# Design review: a nanobody against a clostridial DUF327 protein

The target was a DUF327 domain-containing protein from Clostridia.

Target sequence: MEIQRINSNTPVKRDKPSIGEKKSFAQSFSFAKEKKNDEQLKRMLDDIKKKGNRLAITKCYADVKSYKNMIKEYLESVLSYMYDVKKDISFWQTQYFITVDVIDNKLEELTQALLENQGENIDIASTIDEISGLIVDIYK

Starting nanobody, numbered sequentially along the chain: QVQLVESGGGLVQAGGSLRLSCAASGSISSYELTGWYRQAPGKQRELVAAISSSGRIYYADSVKGRFTLSRDNAKNTVYLQMNSLKPEDTAVYYCNVFQGDSYWGQGTQVTVSS

This is the structural model for those sequences.
């Protein structure tokens, strides 16, 4: 029986929360293979909002996984787009990853609540709204 | 104000390894983001790996599985272990921390010969 831990930031024996599989949706980033324009990014964002609304109703893990994957693809596409249009990306990129970390935390809260059948302990709809606000803010 | 001192760069053959270190001058118990960026000639500075205050680590896809970021909070030091180096990894590597503002090291050259 393996104990699942997040070992990625310390090679020594240190306590990290045990969680199921050690997968964060944001463990790696790449530039999107296909360039997206502004209209395509807006469409992807609309699709994420629709998935979020569905997730708030269904409250099922499969919808959380889909929602996370859609968000990851969007965030990678925004990063790629910003590399194309910004003259100096350094400051923006730092803010981008800080915001991605907040999004990842909220997605983990959502995931754990639904996996552990503790959906009553969090406001799923409010959490989805917060995530939506963050992904809108990151593009600007 | 945070000062960052990088070390560990150099010349290495493809397939080789290097370990970069970055020591921070201030005693800050947690940074919002700490990590490494790199800039190859003619390219923009890009993220290589970063760790957030929550302990999550973000890697560029091009280095995932080959590079490992770690942090020693007692020493205020972050490390980048770079294995299986490729000529494409040739760049100036910059240590970065974010806490209210961005702080950058001076950069350390990594050159990978084919």
């Amino acid at each position: 029986m393996e104990i699942q831990r997040i070992n990625s930031n310390t090679p020594v024996k240190r306590d990290k929360p045990s969680i199921g599989e050690k997968k964060s949706f944001a463990q790696s980033f790449s530039f999107a293979k296909e360039k997206k324009n502004d209209e395509q990014l807006k469409r992807m964002l609309d699709d994420i909002k629709k998935k979020g609304n569905r997730l708030a109703i269904t409250k099922c893990y499969a919808d959380v996984k889909s929602y996370k994957n859609m968000i990851k693809e969007y965030l990678e596409s925004v990063l790629s787009y910003m590399y194309d249009v910004k003259k100096d990306i350094s400051f923006w990129q730092t803010q981008y990853f800080i915001t991605v970390d907040v999004i990842d935390n909220k997605l983990e809260e959502l995931t754990q609540a639904l996996l552990e059948n503790q959906g009553e302990n969090i406001d799923i709809a409010s959490t989805i709204d917060e995530i939506s606000g963050l992904i809108v803010d990151i593009y600007k | 104000q945070v000062q960052l001192v990088e070390s560990g760069g150099g010349l290495v053959q493809a397939g080789g390894s290097l370990r970069l270190s970055c020591a921070a001058s201030g005693s800050i118990s947690s940074y919002e983001l700490t990590g490494w960026y790199r800039q190859a000639p003619g390219k923009q500075r890009e993220l290589v790996a970063a760790i957030s205050s929550s302990g999550r680590i973000y890697y560029a896809d091009s280095v995932k599985g080959r590079f490992t970021l770690s942090r020693d909070n007692a020493k205020n030091t972050v490390y980048l272990q770079m294995n299986s180096l490729k000529p494409e990894d040739t760049a100036v590597y910059y240590c970065n921390v974010f806490q209210g503002d961005s702080y950058w090291g001076q950069g350390t050259q990594v050159t990978v010969s084919s």

Nothing was measured in the laboratory; all structures and effects on binding were computed predictions.

## 1. Ile51 to Asn and Tyr59 to Asp

Changing Ile51 to Asn and Tyr59 to Asp in the binder's CDR2 gave a variant that ranked higher than the start and became the current lead. Ile51 had made no steady contact, and Asn51 only grazed target Arg5. Asp59 lost tyrosine's backbone hydrogen bond to target Gln27 and merely brushed Ile3 and Phe29.

The pose shifted, bringing hydrogen bonds from the binder's Arg45 backbone and Ser102 to target Gln93 and Thr94, respectively. At Thr94, binder Tyr37 traded a hydrogen bond for packing, and binder Phe98 stopped packing. The benefit may have come from this repositioning, but neither replacement could be credited alone.

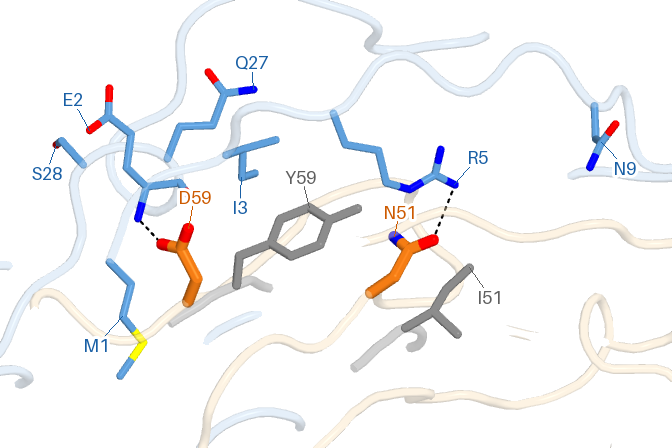
Tyr59 to Asp and Ile51 to Asn, with old side chains gray, new ones orange, and target residues including Ile3, Arg5 and Gln27 blue. Throughout, dashed lines are the polar contacts of just the one model drawn; the text goes by what most predictions agree on, which may be fewer bonds.

## 2. Asp59 to Leu and Phe98 to Ser

Asp59 to Leu in CDR2, with Phe98 to Ser in CDR3, was computed to be favorable, and both were carried forward. Leu59 formed backbone hydrogen bonds with Gln27 and Phe29 on a target strand. Ser98 kept only faint contact where phenylalanine had rested against target Gln95 and Ile98.

In the shifted pose, binder Glu32 met target Ile98, binder Gly100 bonded to target Gln95, and binder Ser102 moved from target Thr94 to Phe91. Binder Glu46 left target Tyr83. Leucine generally suits strand geometry better than aspartate, which may have helped the pairing, although its effect was not isolated.

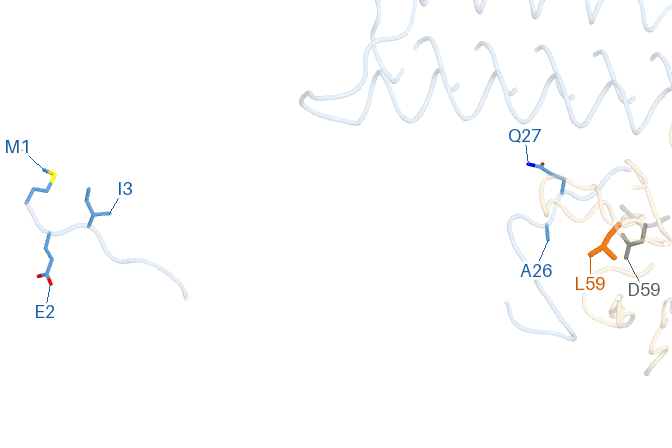
Asp59 to Leu, shown with target Ile3, Ala26 and Gln27.

## 3. Glu32 to Ser and Leu59 to Tyr

The variant combining Glu32 to Ser in CDR1 and Leu59 to Tyr in CDR2 ranked far lower than the current lead and was dropped. It could not be placed reliably on the target, so its contacts were unknown. Glu32 had lain against target Ile98, which serine may have been too short to reach. Tyr59 had paired with the target strand in the starting design, casting some suspicion on Ser32 without settling the cause.

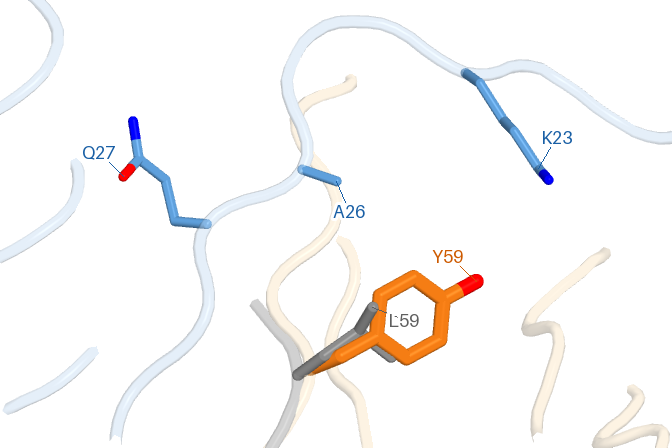
Leu59 to Tyr, overlaid on the current lead's pose near target Lys23, Ala26 and Gln27.

## 4. Ser52 to Arg

Ser52 to Arg in CDR2 was expected to hurt greatly and was not kept. Serine had sat against Asp101 on a target helix and hydrogen-bonded to it, whereas the variant yielded no dependable complex. Despite its complementary charge, arginine was probably too long for a site suited to a small hydroxyl.

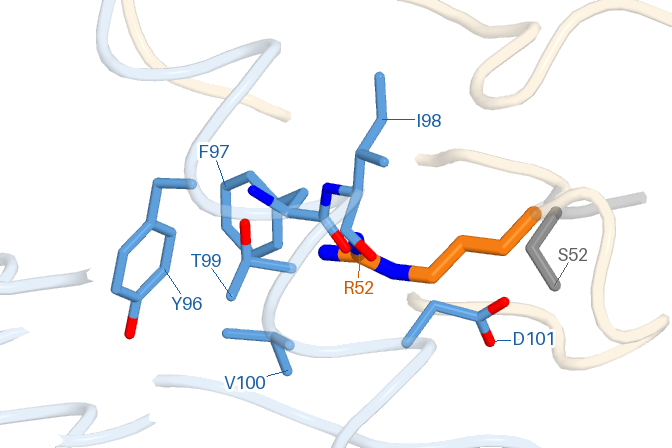
Ser52 to Arg, laid onto the current lead's pose with target Phe97, Ile98 and Asp101.

## 5. Leu33 to Gly

In CDR1, Leu33 to Gly was computed to be strongly unfavorable, so leucine stayed. It had covered target Ile98, and without it the binding arrangement became uncertain. Removing the side chain likely cost hydrophobic contact and may also have loosened the loop.

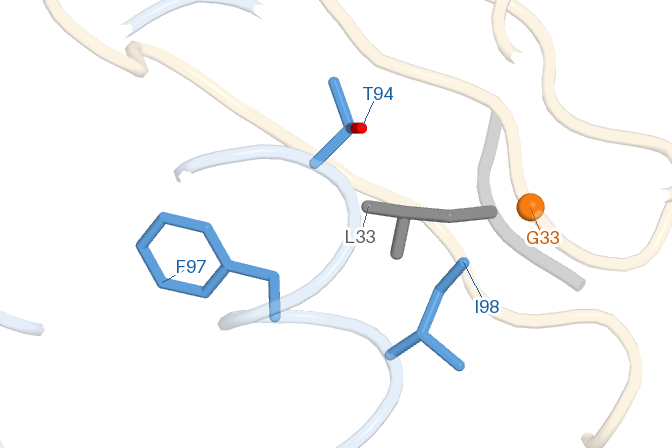
Leu33 to Gly, superimposed on the current lead's pose beside target Thr94, Phe97 and Ile98.

## 6. Glu32 to Trp

Changing CDR1's Glu32 to Trp ranked far lower, leaving the current lead in place. Glutamate had leaned on target Ile98, but no credible pose emerged with tryptophan. The rigid ring may have crowded the site. Together with variant 3, this hinted that a flexible side chain of intermediate size fitted best.

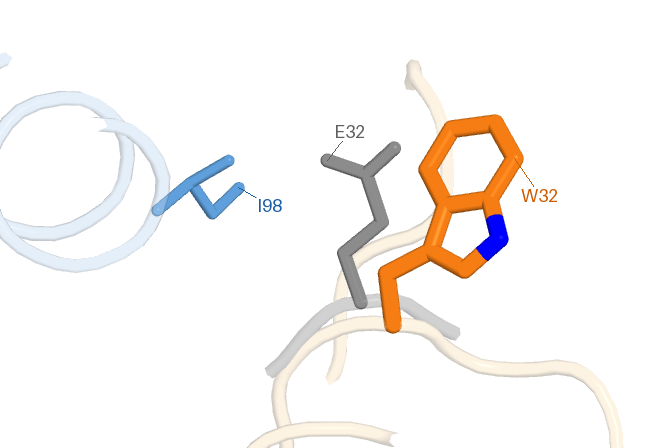
Glu32 to Trp, overlaid on the current lead's pose with target Ile98.

## 7. Gly55 to Leu and Arg56 to Lys

The CDR2 replacements Gly55 to Leu and Arg56 to Lys were expected to hurt badly and were discarded. Gly55 had shared a backbone hydrogen bond with target Ser24. Arg56 had formed a salt bridge with target Asp101, rested on Asp104 and hydrogen-bonded to Asn105.

The variant's placement was unresolved. Lysine retained the charge but lacked arginine's broad hydrogen-bonding group, while leucine may have strained the turn. Either could have been responsible.

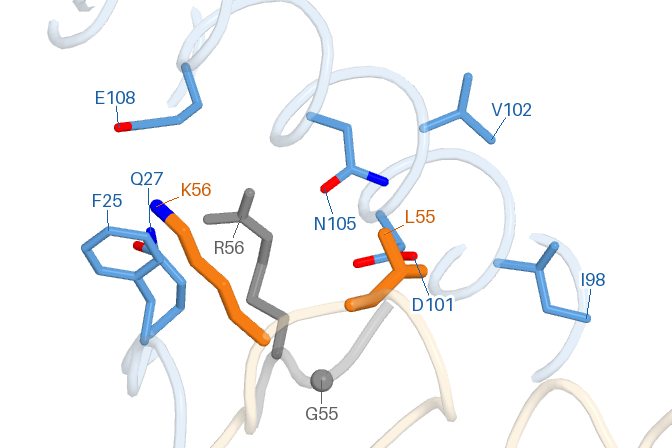
Arg56 to Lys and Gly55 to Leu, laid onto the current lead's pose near target Phe25, Asp101 and Asn105.

## 8. Ile57 to Pro

With Ile57 to Pro in CDR2, the design ranked much lower and was set aside. Isoleucine's backbone had paired with that of target Gln27, and the variant gave no trustworthy pose. Proline, with its constrained ring and no amide hydrogen, probably disrupted the strand pairing.

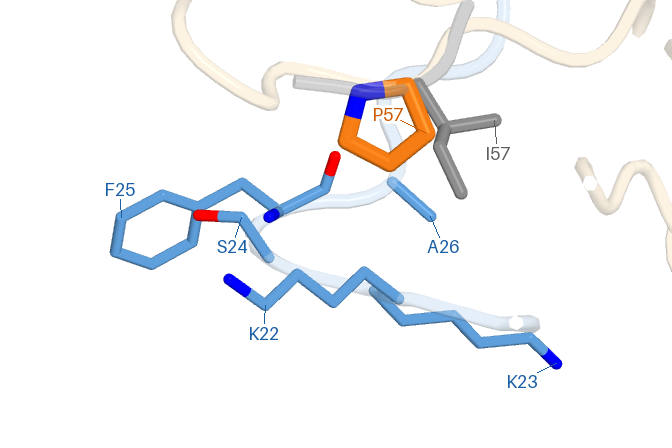
Ile57 to Pro, superimposed on the current lead's pose with target Lys22 through Ala26.

## 9. Leu33 to Val and Leu59 to Asp

Leu33 to Val in CDR1 and Leu59 to Asp in CDR2 were together computed to be highly unfavorable, and neither was retained. No convincing complex was found. The shorter valine may have missed target Ile98, and aspartate may have weakened pairing with target Gln27 and Phe29. Asp59 had been accommodated in variant 1, so it could not simply be assigned the blame.

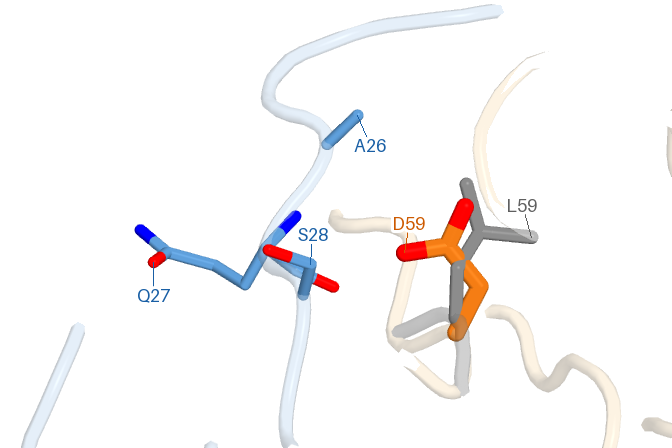
Leu59 to Asp, overlaid on the current lead's pose beside target Ala26, Gln27 and Ser28.

## 10. Ser98 to Leu and Gly100 to Ile

In CDR3, Ser98 to Leu plus Gly100 to Ile was expected to hurt severely, and the current lead stood. Ser98 had only skimmed target Thr94, Gln95 and Ile98, while the Gly100 backbone had bonded to Gln95. The new contacts could not be established. Since position 98 had earlier held phenylalanine, added bulk or stiffness at position 100 seemed the likelier problem, though it was not tested alone.

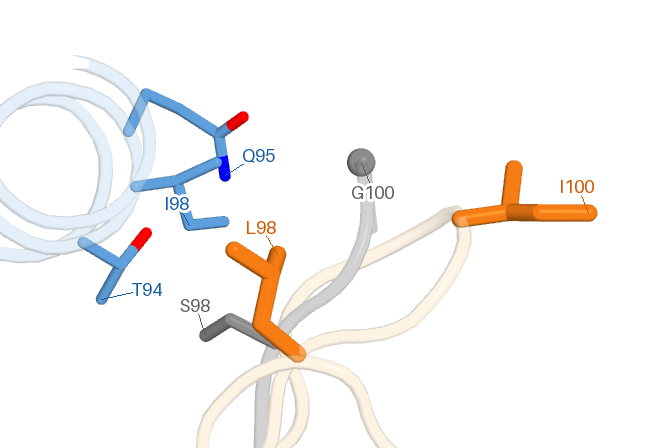
Ser98 to Leu and Gly100 to Ile, laid onto the current lead's pose with target Thr94, Gln95 and Ile98.

## 11. Gly55 to Thr

The single CDR2 replacement Gly55 to Thr ranked far lower and was not adopted. Glycine had bonded to the backbone of target Ser24, and threonine left the pose in doubt. As in variant 7, the turn may have needed glycine's small size or unusual backbone angles.

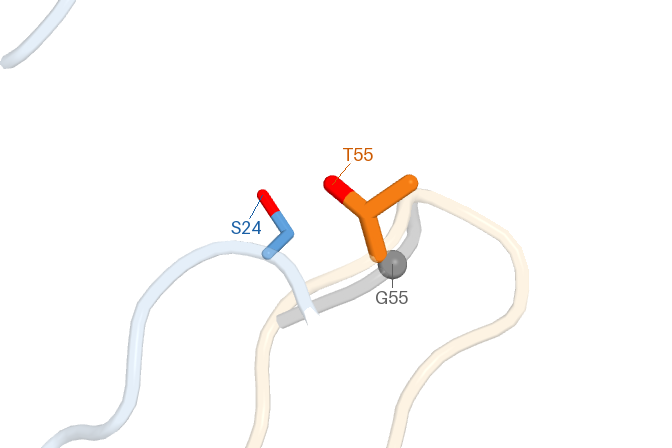
Gly55 to Thr, superimposed on the current lead's pose with target Ser24.

## 12. Arg56 to His and Gly100 to Leu

Combining Arg56 to His in CDR2 with Gly100 to Leu in CDR3 was computed to be very unfavorable, so both were dropped. No reliable interface emerged. Histidine, shorter and mostly neutral, was unlikely to preserve the salt bridge to target Asp101. Leucine may have distorted the loop beside target Gln95, and the two effects could not be separated.

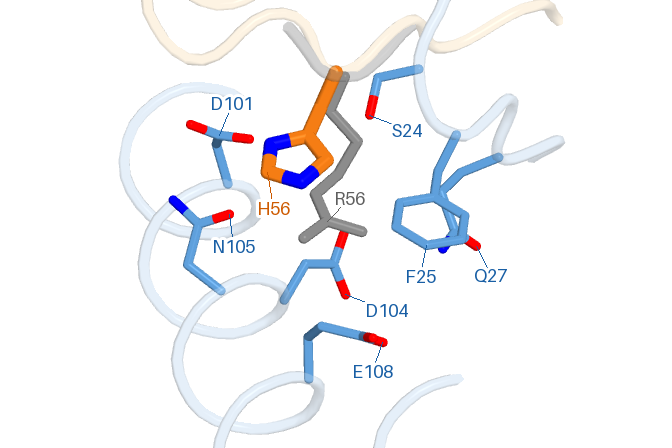
Arg56 to His, overlaid on the current lead's pose near target Asp101, Asp104 and Asn105.

## 13. Ile57 to Glu and Ser98 to Thr

Ile57 to Glu in CDR2 with Ser98 to Thr in CDR3 ranked about level with the current lead, which was retained. Glu57 preserved the backbone bond to target Gln27 and added contact with Ala26. Thr98 settled against target Thr94 and Ile98, while binder Ser102 exchanged packing on target Phe91 for a hydrogen bond to Thr94.

The added contacts brought no net gain. Position 57 appeared to tolerate different chemistry as long as its backbone could still pair.

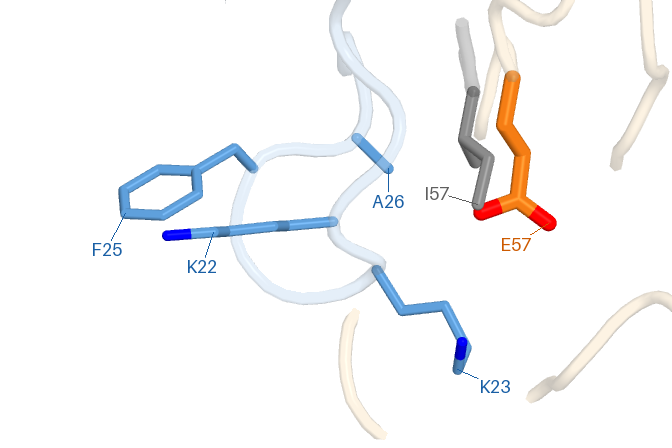
Ile57 to Glu, shown with target Lys22, Lys23, Phe25 and Ala26.

## 14. Leu59 to Met

Leu59 to Met in CDR2 was expected to help, and this variant became the current lead. Methionine kept the backbone bonds to target Gln27 and Phe29. As the pose shifted, binder Ser102 gained a hydrogen bond to target Thr94, and binder Gly100 lost its bond to target Gln95. Methionine's flexibility may have eased the fit, but its own contacts did not explain the improvement.

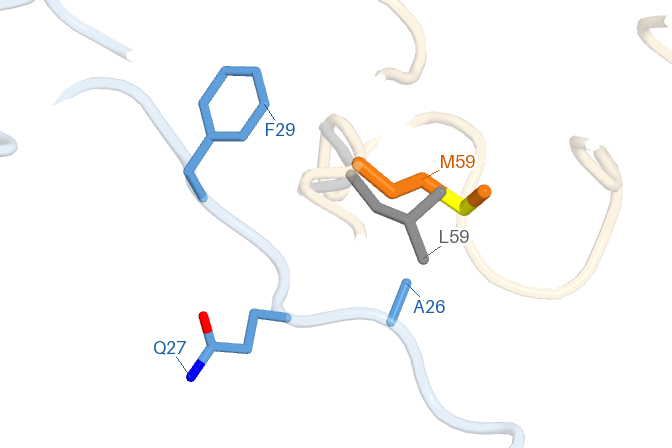
Leu59 to Met, shown with target Ala26, Gln27 and Phe29.

## 15. Ser54 to Tyr and Tyr58 to Val

The CDR2 variant with Ser54 to Tyr and Tyr58 to Val ranked far lower and was discarded. Ser54 had hydrogen-bonded to target Asp101. Tyr58 had nestled among target Gln27, Phe97, Val100 and Asp101, with hydrogen bonds to Asp101 and Asp104.

The variant could not be positioned with confidence. Valine lacked both ring and hydroxyl, and Tyr54 may have crowded target Asp101, so either replacement could have caused the loss.

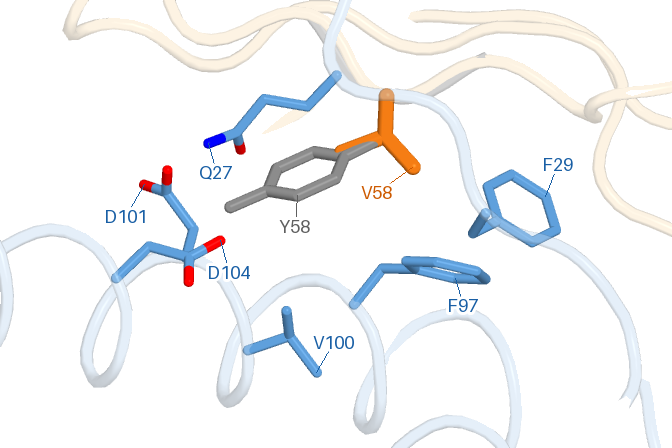
Tyr58 to Val, laid onto the current lead's pose with target Gln27, Phe97, Val100, Asp101 and Asp104.

## The best design and what the predictions favored

Variant 14 was best overall and ranked far higher than the start. Its net replacements were Ile51 to Asn, Tyr59 to Met and Phe98 to Ser.

Final sequence: QVQLVESGGGLVQAGGSLRLSCAASGSISSYELTGWYRQAPGKQRELVAANSSSGRIYMADSVKGRFTLSRDNAKNTVYLQMNSLKPEDTAVYYCNVSQGDSYWGQGTQVTVSS

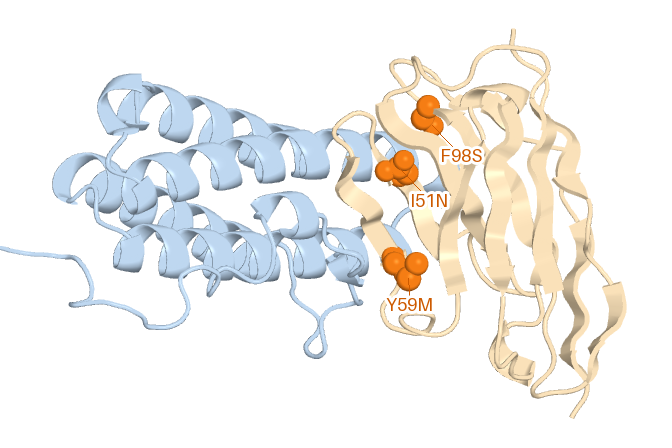
The whole final complex, with the target pale blue, the binder pale orange and side chains that differ from the start as orange spheres.

The predictions favored backbone pairing of binder positions 57, 59 and 61 with the target strand from Gln27 to Phe29. Methionine over leucine at 59 was the only improvement isolated, since Asn51 and Ser98 each arrived with another replacement. Around target Asp101, the preferred binder offered small hydroxyls at 52 and 54, arginine at 56 and tyrosine at 58, although the last three were changed only in pairs.

Target Ile98 was best served by the binder's hydrophobic Leu33 and flexible Glu32. Binder framework residues Tyr37, Gln44, Arg45, Leu47 and Trp104, never varied, extended the modelled interface across target Tyr83 to Phe97. In CDR3, Gln99 and Ser102 added hydrogen bonds to target Gln95 and Thr94.

The predictions argued against proline at binder position 57, arginine at 52, tryptophan at 32, removing the side chain at 33, and replacing Gly55. With less certainty, they also disfavored large hydrophobic side chains at 100.